# Mutating a minibinder against the N-acetyltransferase YitI

A tyrosine on a helix beside the N-terminal strand marks the site studied here on YitI, a bacterial N-acetyltransferase. The binder is a 94-residue minibinder. All structures and effects on binding described below come from computation, not experiment.

Target sequence: MNFIIKEANIEEVIKVRHIVMWPKKSIEFVKIPCDSNGKHYGVYIGNKIVSVISIFIKNEELQFRKFATLNEYQGQGIGTKLLKYIFEIALENNIKRIWCNARKDKSKFYTKFGMKNTDETFKKAGINYVIMEKIIRD

Starting binder sequence: MDLSDEEELKRLSIDELRRIMRYVIDSDRRSRIVLFYVGDRTFEERRNDDGSLSFRLTYREGGGEVTEDITQDEFLNSLTADELISFIRSLVAR

A model of the two together, with the target as the first chain:
Amino acid sequence: MNFIIKEANIEEVIKVRHIVMWPKKSIEFVKIPCDSNGKHYGVYIGNKIVSVISIFIKNEELQFRKFATLNEYQGQGIGTKLLKYIFEIALENNIKRIWCNARKDKSKFYTKFGMKNTDETFKKAGINYVIMEKIIRD
Amino acid sequence: MDLSDEEELKRLSIDELRRIMRYVIDSDRRSRIVLFYVGDRTFEERRNDDGSLSFRLTYREGGGEVTEDITQDEFLNSLTADELISFIRSLVAR
């Protein structure tokens, strides 16, 4: 399979978030107030963006959010490669901690990257989440 | 020419596609890292301190992973016309 990973504009990212994560909610539901301050990345096959992720760096910590792969592209390692790309960015930026709001039913996926559950949980739109993290330094 | 249009790109020779690809990747000033996946091979674009581009190639050999640095010309010459067309379209997508 041939594709690229590169920085993506927010308009493309929002469409993928909507289709994959919350198709029955309004487009506003998938926007994040700080999107303008984040960096957004995607996997492209031809001119089609098929997987997206957004990152926010503050205080030597990297949060990734809204990690979504189009349904017809799931199960092909695309999301794994996109998340690996984010971990490489974290290393290049001397990040101490990578963290995310993980769906509890998907949290095992993140353990393959060395992420572990924290004690913090919450519920949003009927879905249970756990905050997961990886401590890279100190 | 519409660089997102697959049919327009298919009319070009591989040499023309390589020239377009070079123009597109040289003109990209925003991304610090662009990764190209060609089957099991990965090419990581690296911008050198002098502004030039080089590529880090990763592939499997003998059950292990091999990483080596290659030139931009070596990267471009390793791609088929179909691969060049797909990547040009991906790079101009925004």

That tyrosine, Y85, shares its helix with the target's K81, E88, I89 and E92. In the starting model, the binder's first strand pairs with the target strand running from F3 to E7, while its fourth helix lies over the target's I4 and the loop holding G46 and N47. Each step applies two mutations to the best design so far, and they are carried forward only if predicted binding improves.

## 1. G39L and F87R

With G39L and F87R, the binder is predicted to come out far behind the starting design. Its G39, in the loop after the first strand, originally makes backbone hydrogen bonds to the target's M1 and N2, while F87 in the fourth helix covers N2, F3 and I4. The variant cannot be placed reliably, so lost backbone freedom and a charge near nonpolar residues are only possible causes.

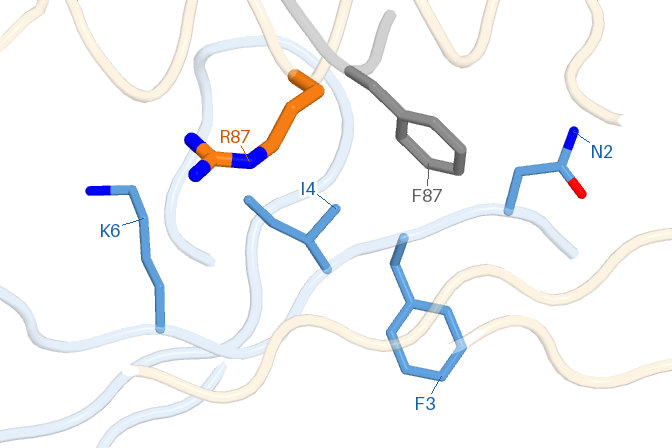
F87R, laid onto the earlier pose near the target's N2, F3 and I4, with the old side chain gray, the new one orange and target residues blue. Dashes in these pictures mark polar contacts in a single prediction; some don't hold up in repeat predictions, and the text doesn't count them.

## 2. L35V and Y37D

Between the best design so far and the L35V/Y37D variant, the model strongly prefers the former. Both mutations lie in the first strand. V35 loses leucine's contact with the target's Y85, and its backbone pairs with F3 instead of I5. D37 forms a salt bridge to the target's K81 but gives up tyrosine's packing and backbone pairing, apparently a poor exchange.

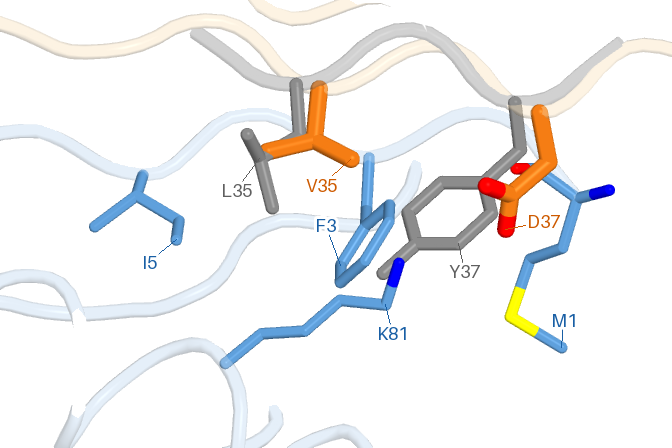
Y37D and L35V near the target's F3, I5 and K81, with the old binder laid onto the new pose.

## 3. I33H and S90E

In silico, I33H with S90E should leave affinity about unchanged, and neither is kept. H33, in the first strand, preserves isoleucine's packing and backbone hydrogen bond with the target's Y85. In the fourth helix, E90 reaches beyond serine's partners, I4 and G46, to the target's F3, Y44 and I45. Hydrogen bonds lost by the binder's G39 and R89 may offset this.

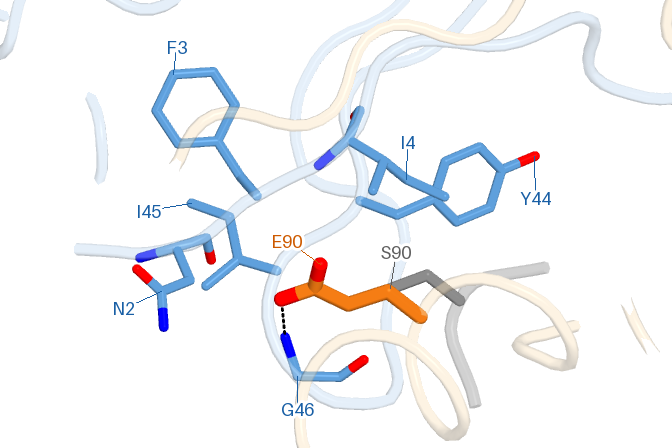
S90E beside the target's F3, I4, Y44, I45 and G46.

## 4. V34A and E83Y

Introduced together, V34A and E83Y produce a large loss in predicted binding. Alanine in the first strand is too short to maintain valine's packing on the target's K6. In the fourth helix, where E83 only grazes the target's N2, Y83 covers N2, F3 and I4 and hydrogen-bonds to the F3 backbone. The binder's F87 loses those same partners, suggesting that one ring merely displaces another.

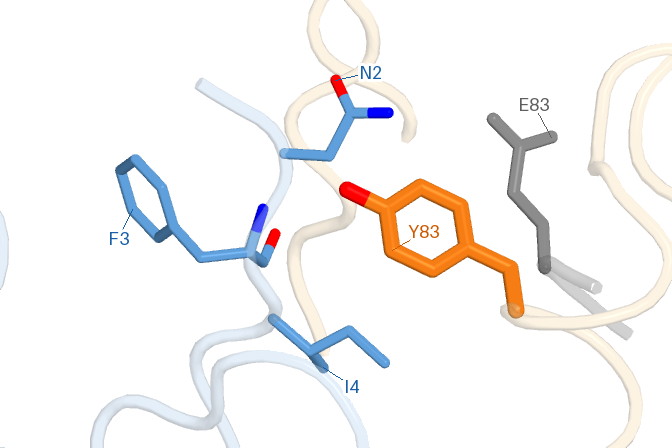
E83Y near the target's N2, F3 and I4, with the old binder laid onto the new pose.

## 5. F36I and Y37W

Applied to the first strand, F36I and Y37W are predicted to be highly detrimental to binding. I36 still rests on the target's I4, as phenylalanine does. W37 keeps tyrosine's backbone pairing with the target's F3 and its packing on F3 and K81, but loses I5. The wider ring may fit poorly, although so modest a change hardly explains the size of the drop.

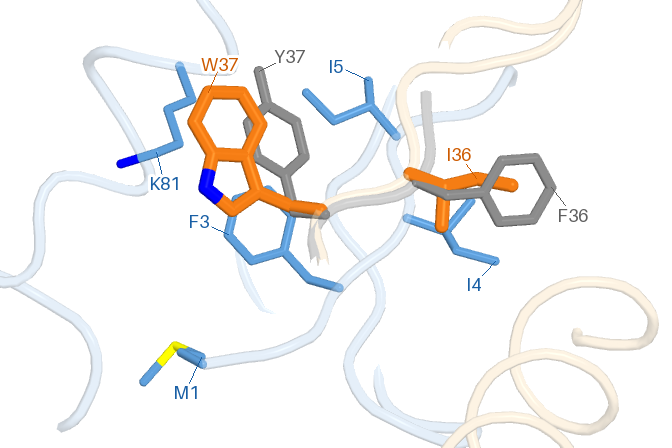
Y37W and F36I against the target's F3, I4, I5 and K81.

## 6. I33L and V34Q

According to the model, I33L with V34Q appears to compromise binding. In this variant L33 drifts from the target's Y85, losing isoleucine's packing and backbone hydrogen bond, while Q34 still lies against K6. Glutamine favors a strand less than valine does and might loosen its neighbor, but the two effects cannot be separated.

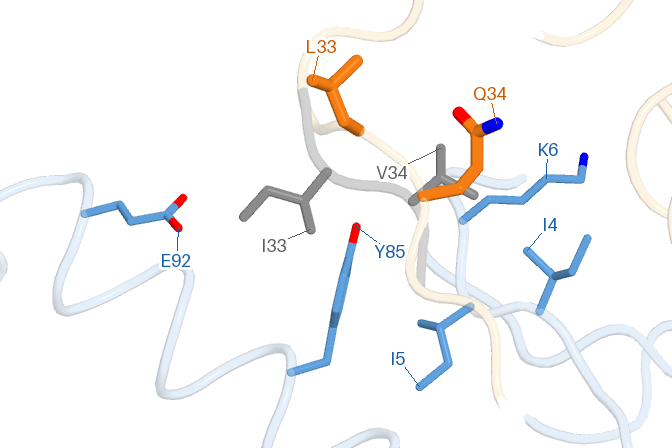
I33L and V34Q near the target's K6 and Y85.

## 7. R89N and S90F

A binder carrying R89N and S90F is expected to fall behind the best design so far. In the fourth helix, N89 keeps arginine's hydrogen bond to the target's N47 but not its packing. F90 touches the target's I4, K6 and Y44 while giving up serine's hydrogen bonds to G46. The binder's F87 and L91 also lose packing, which suggests a shifted helix that new salt bridges elsewhere do not make up for.

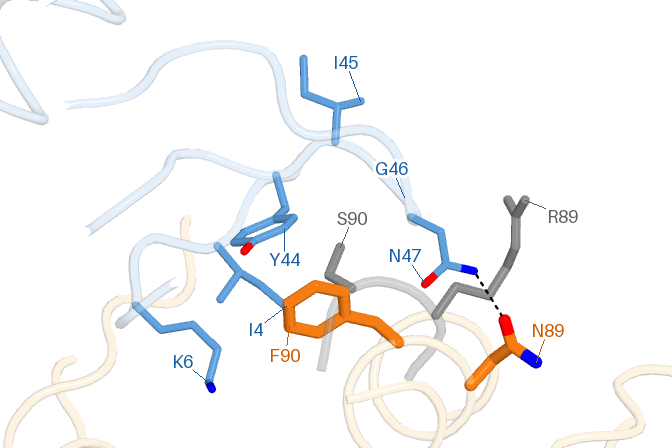
S90F and R89N near the target's I4, K6, Y44, G46 and N47.

## 8. F87H and L91F

Of the best design so far and the F87H/L91F variant, the better predicted binder is the existing design. H87 retains the target's I4 but loses phenylalanine's contacts with N2 and F3. One helical turn along, F91 meets I4 just as leucine does, so its added bulk finds no new partner. Which change is responsible remains unclear.

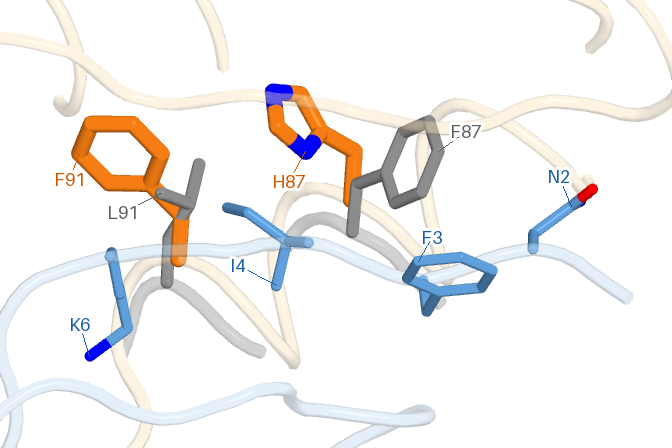
F87H and L91F near the target's N2, F3 and I4.

## 9. R30L and A93Y

In silico, R30L with A93Y should lower affinity. Binder position 30, in the loop before the first strand, only brushes the target's E7 with either side chain. Near the binder's C-terminus, Y93 keeps alanine's contacts with the target's K6, Y44 and N47 and adds E12 and I49. These contacts do not account for the decline.

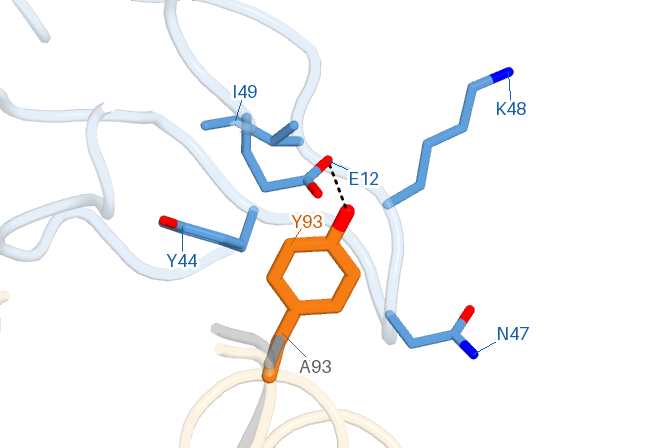
A93Y among the target's E12, Y44, N47 and I49.

## 10. G39V and R89F

Introducing G39V and R89F produces a steep loss in computed binding. V39 forfeits glycine's backbone hydrogen bonds to the target's M1 and N2. F89 packs on the target's G46 and N47 as arginine does, but its ring cannot hydrogen-bond to N47. Taken with step 1, this suggests that the loop needs a backbone shape most accessible to glycine.

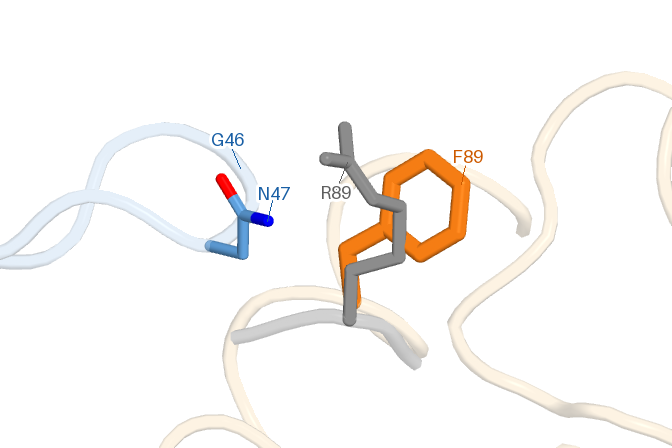
R89F beside the target's G46 and N47.

## 11. F36H and Y37R

The pair F36H and Y37R is predicted to be severely detrimental to binding. The original rings pack on the target's F3, I4, I5 and K81, whereas the variant yields no trustworthy complex. Plausibly, polar side chains suit this largely nonpolar strand poorly, and arginine also brings a positive charge toward K81.

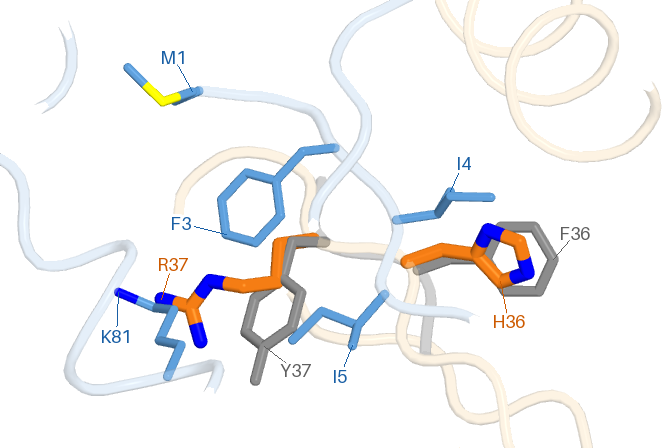
Y37R and F36H, laid onto the earlier pose near the target's F3, I4, I5 and K81.

## 12. E83D and F87N

In the model, E83D with F87N appears to boost binding, and both are carried forward. The shorter D83 hydrogen-bonds to the target's N2, which glutamate scarcely contacts. N87 stays on the target's I4 while releasing N2 and F3, and the binder's R32 gains a salt bridge to the target's E92. Removing the ring may give aspartate access to N2, though histidine's result in step 8 suggests that removal is not always enough.

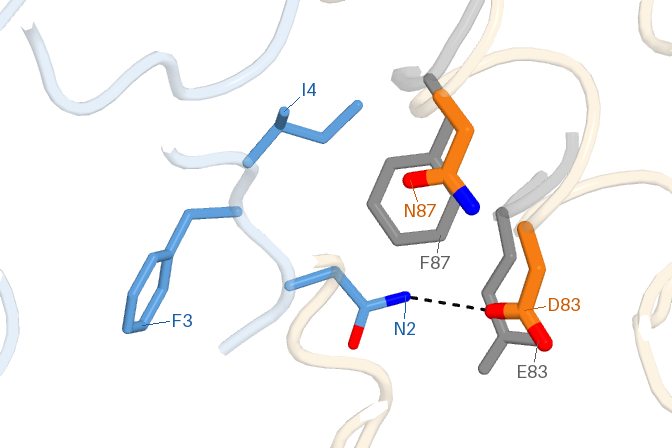
F87N and E83D beside the target's N2, F3 and I4.

## 13. R46N and R89Y

With R46N and R89Y, the binder is expected to finish well behind the new best design. Its R46, in the second strand, forms salt bridges with the target's E88 and E92, whereas the short, neutral N46 has no lasting partner. Y89 adds packing and a hydrogen bond at the target's N47, but this seems too little to replace the charge pairing.

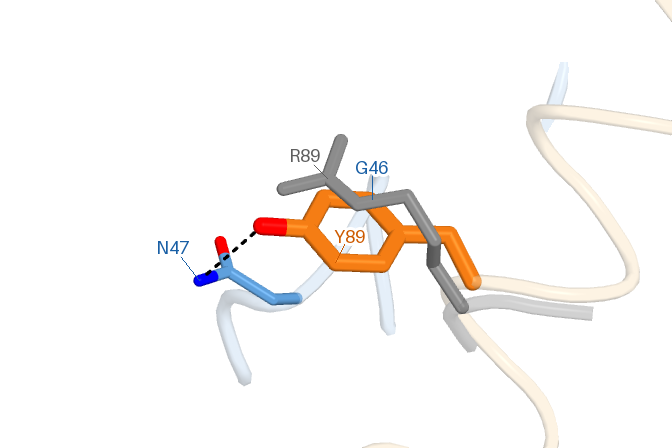
R89Y beside the target's G46 and N47.

## 14. E44L and A93D

Comparing the best design so far with the E44L/A93D variant, the prediction favors the former. L44, in the binder's second strand, removes a negative charge near the target's E88, yet the binder's R46 loses its salt bridge to that residue. D93 gives up alanine's backbone hydrogen bond to the target's K6 and its packing on Y44 and N47, probably outweighing any relief from repulsion.

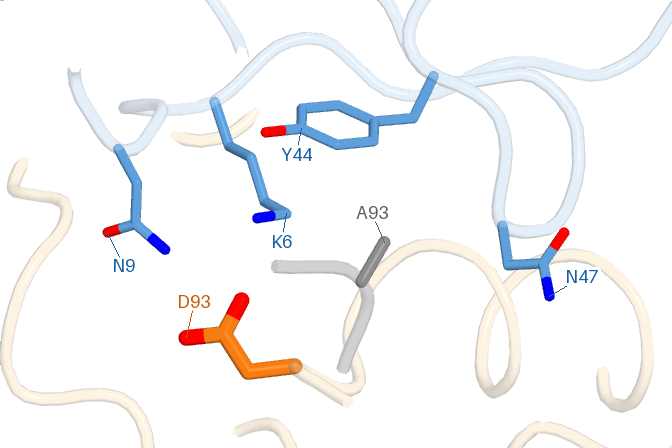
A93D near the target's K6, N9, Y44 and N47.

## 15. R56D and L91A

In silico, R56D with L91A should sharply lower affinity. R56, in the binder's third strand, lies at the edge of contact with the target's E88, and L91 packs on I4. No dependable bound structure emerges for the variant. Aspartate could repel the acidic helix, and alanine could leave a gap over I4.

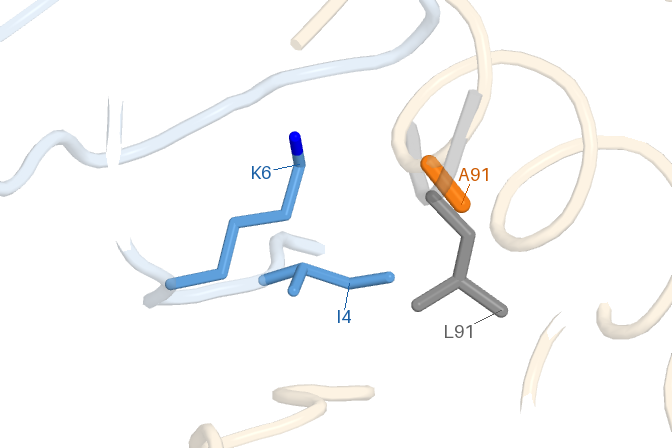
L91A, laid onto the earlier pose near the target's I4 and K6.

## 16. R30V and D83E

Introduced into the best design so far, R30V and D83E produce a large predicted loss in binding. V30 removes a positive charge near the target's K6 but also arginine's hydrogen bond to N9. Restoring glutamate at binder position 83 breaks its hydrogen bond to the target's N2, although the binder's S86 picks one up. This fits a preference for the shorter aspartate without isolating it.

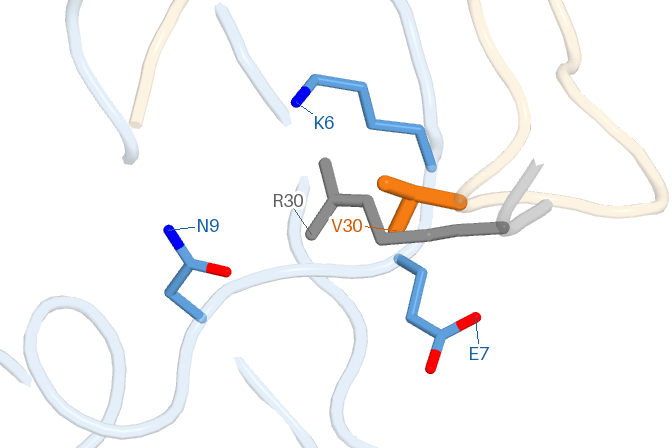
R30V near the target's K6, E7 and N9.

## 17. R46D and S90D

Applied to this binder, R46D and S90D are predicted to be very harmful to binding. The variant has no credible docked arrangement to inspect. D46 reverses the charge that pairs with the target's E88 and E92, making repulsion a likely cause. D90 replaces the serine bonded to the target's G46, but since glutamate is tolerated there in step 3, charge alone is a weak argument against it.

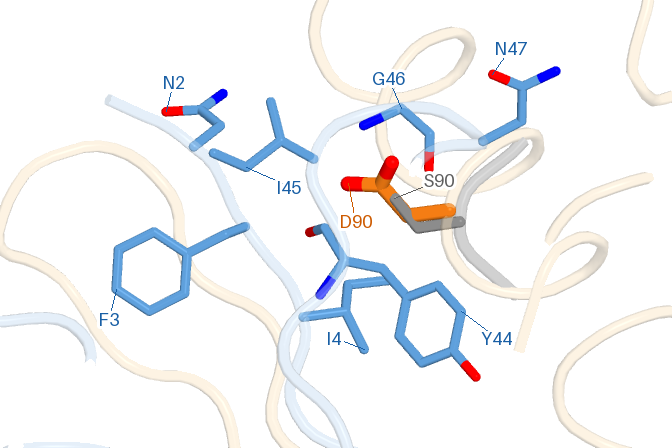
S90D, laid onto the earlier pose near the target's I4, I45 and G46.

## 18. I33L and S86F

By the model's estimate, I33L with S86F appears to strengthen binding, and both are kept. In the fourth helix, S86 hardly reaches the target, whereas F86 packs on its N2, F3, I45 and G46, regaining surface released in step 12. Unlike in step 6, L33 holds the target's Y85, along with E88 and I89, though not E92. The new aromatic packing is the likelier source of the gain, which comes despite the loss of the binder's R32 salt bridge.

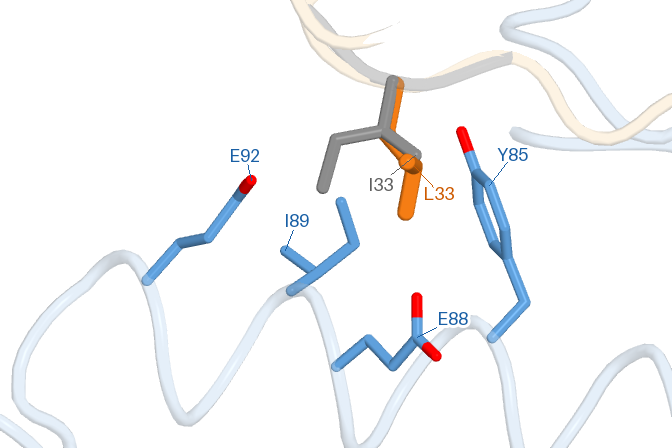
I33L against the target's Y85, E88, I89 and E92.

## 19. Y37W and R46K

A variant with Y37W and R46K is predicted to trail the best design so far by a wide margin. As in step 5, W37 loses tyrosine's contact with the target's I5. The binder's K46 keeps the positive charge but not arginine's packing and salt bridge with the target's E92, suggesting that the reach and shape of the guanidinium group matter too.

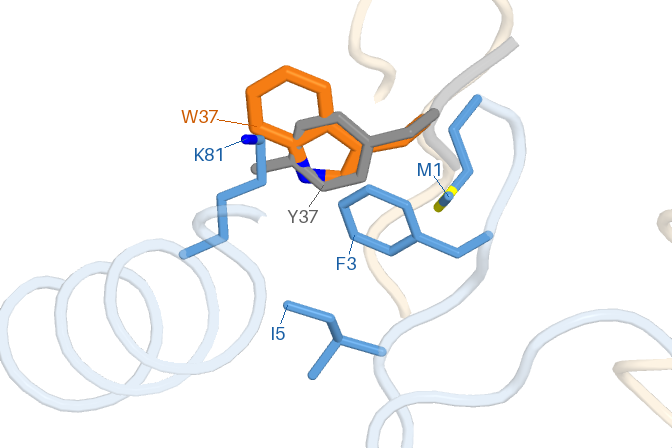
Y37W beside the target's F3, I5 and K81.

## The resulting design

The best design overall comes from step 18 and carries I33L, E83D, S86F and F87N. It is predicted to bind far better than the starting design, with a confidently modelled interface.

Final binder sequence: MDLSDEEELKRLSIDELRRIMRYVIDSDRRSRLVLFYVGDRTFEERRNDDGSLSFRLTYREGGGEVTEDITQDEFLNSLTADDLIFNIRSLVAR

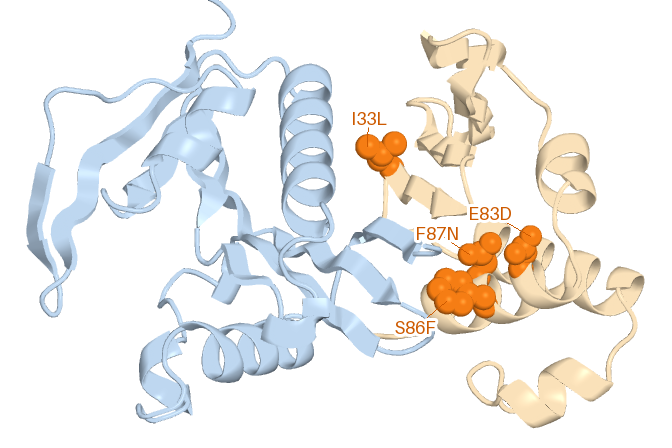
The whole final complex, with the target pale blue, the binder pale orange and side chains that differ from the start as orange spheres.

## What the predictions favor

Because the mutations come in pairs, preferences at single positions are inferences. The predictions favor a binder strand paired with the target's F3 and I5, with V34 against the target's K6, L35 against I5 and Y85, F36 over I4, and Y37 spanning F3, I5 and K81. Binder position 33 accepts isoleucine, leucine or histidine in designs that maintain its hold on Y85. Position 39 is best left as glycine, and every variant replacing Y37 does much worse.

On the binder's fourth helix, the favored arrangement is a short hydrogen-bond acceptor at 83 for the target's N2, an aromatic ring at 86 reaching F3 and I45, and asparagine at 87 and leucine at 91 on I4. Serine at 90 bonds to the target's G46, and alanine at 93 rests against Y44 and N47. Facing the target's E88 and E92, the model favors arginine at binder position 46 over lysine, asparagine or aspartate.

The changes to avoid are those that disturb the strand pairing, put charged side chains at binder position 37, or add bulk that displaces existing contacts.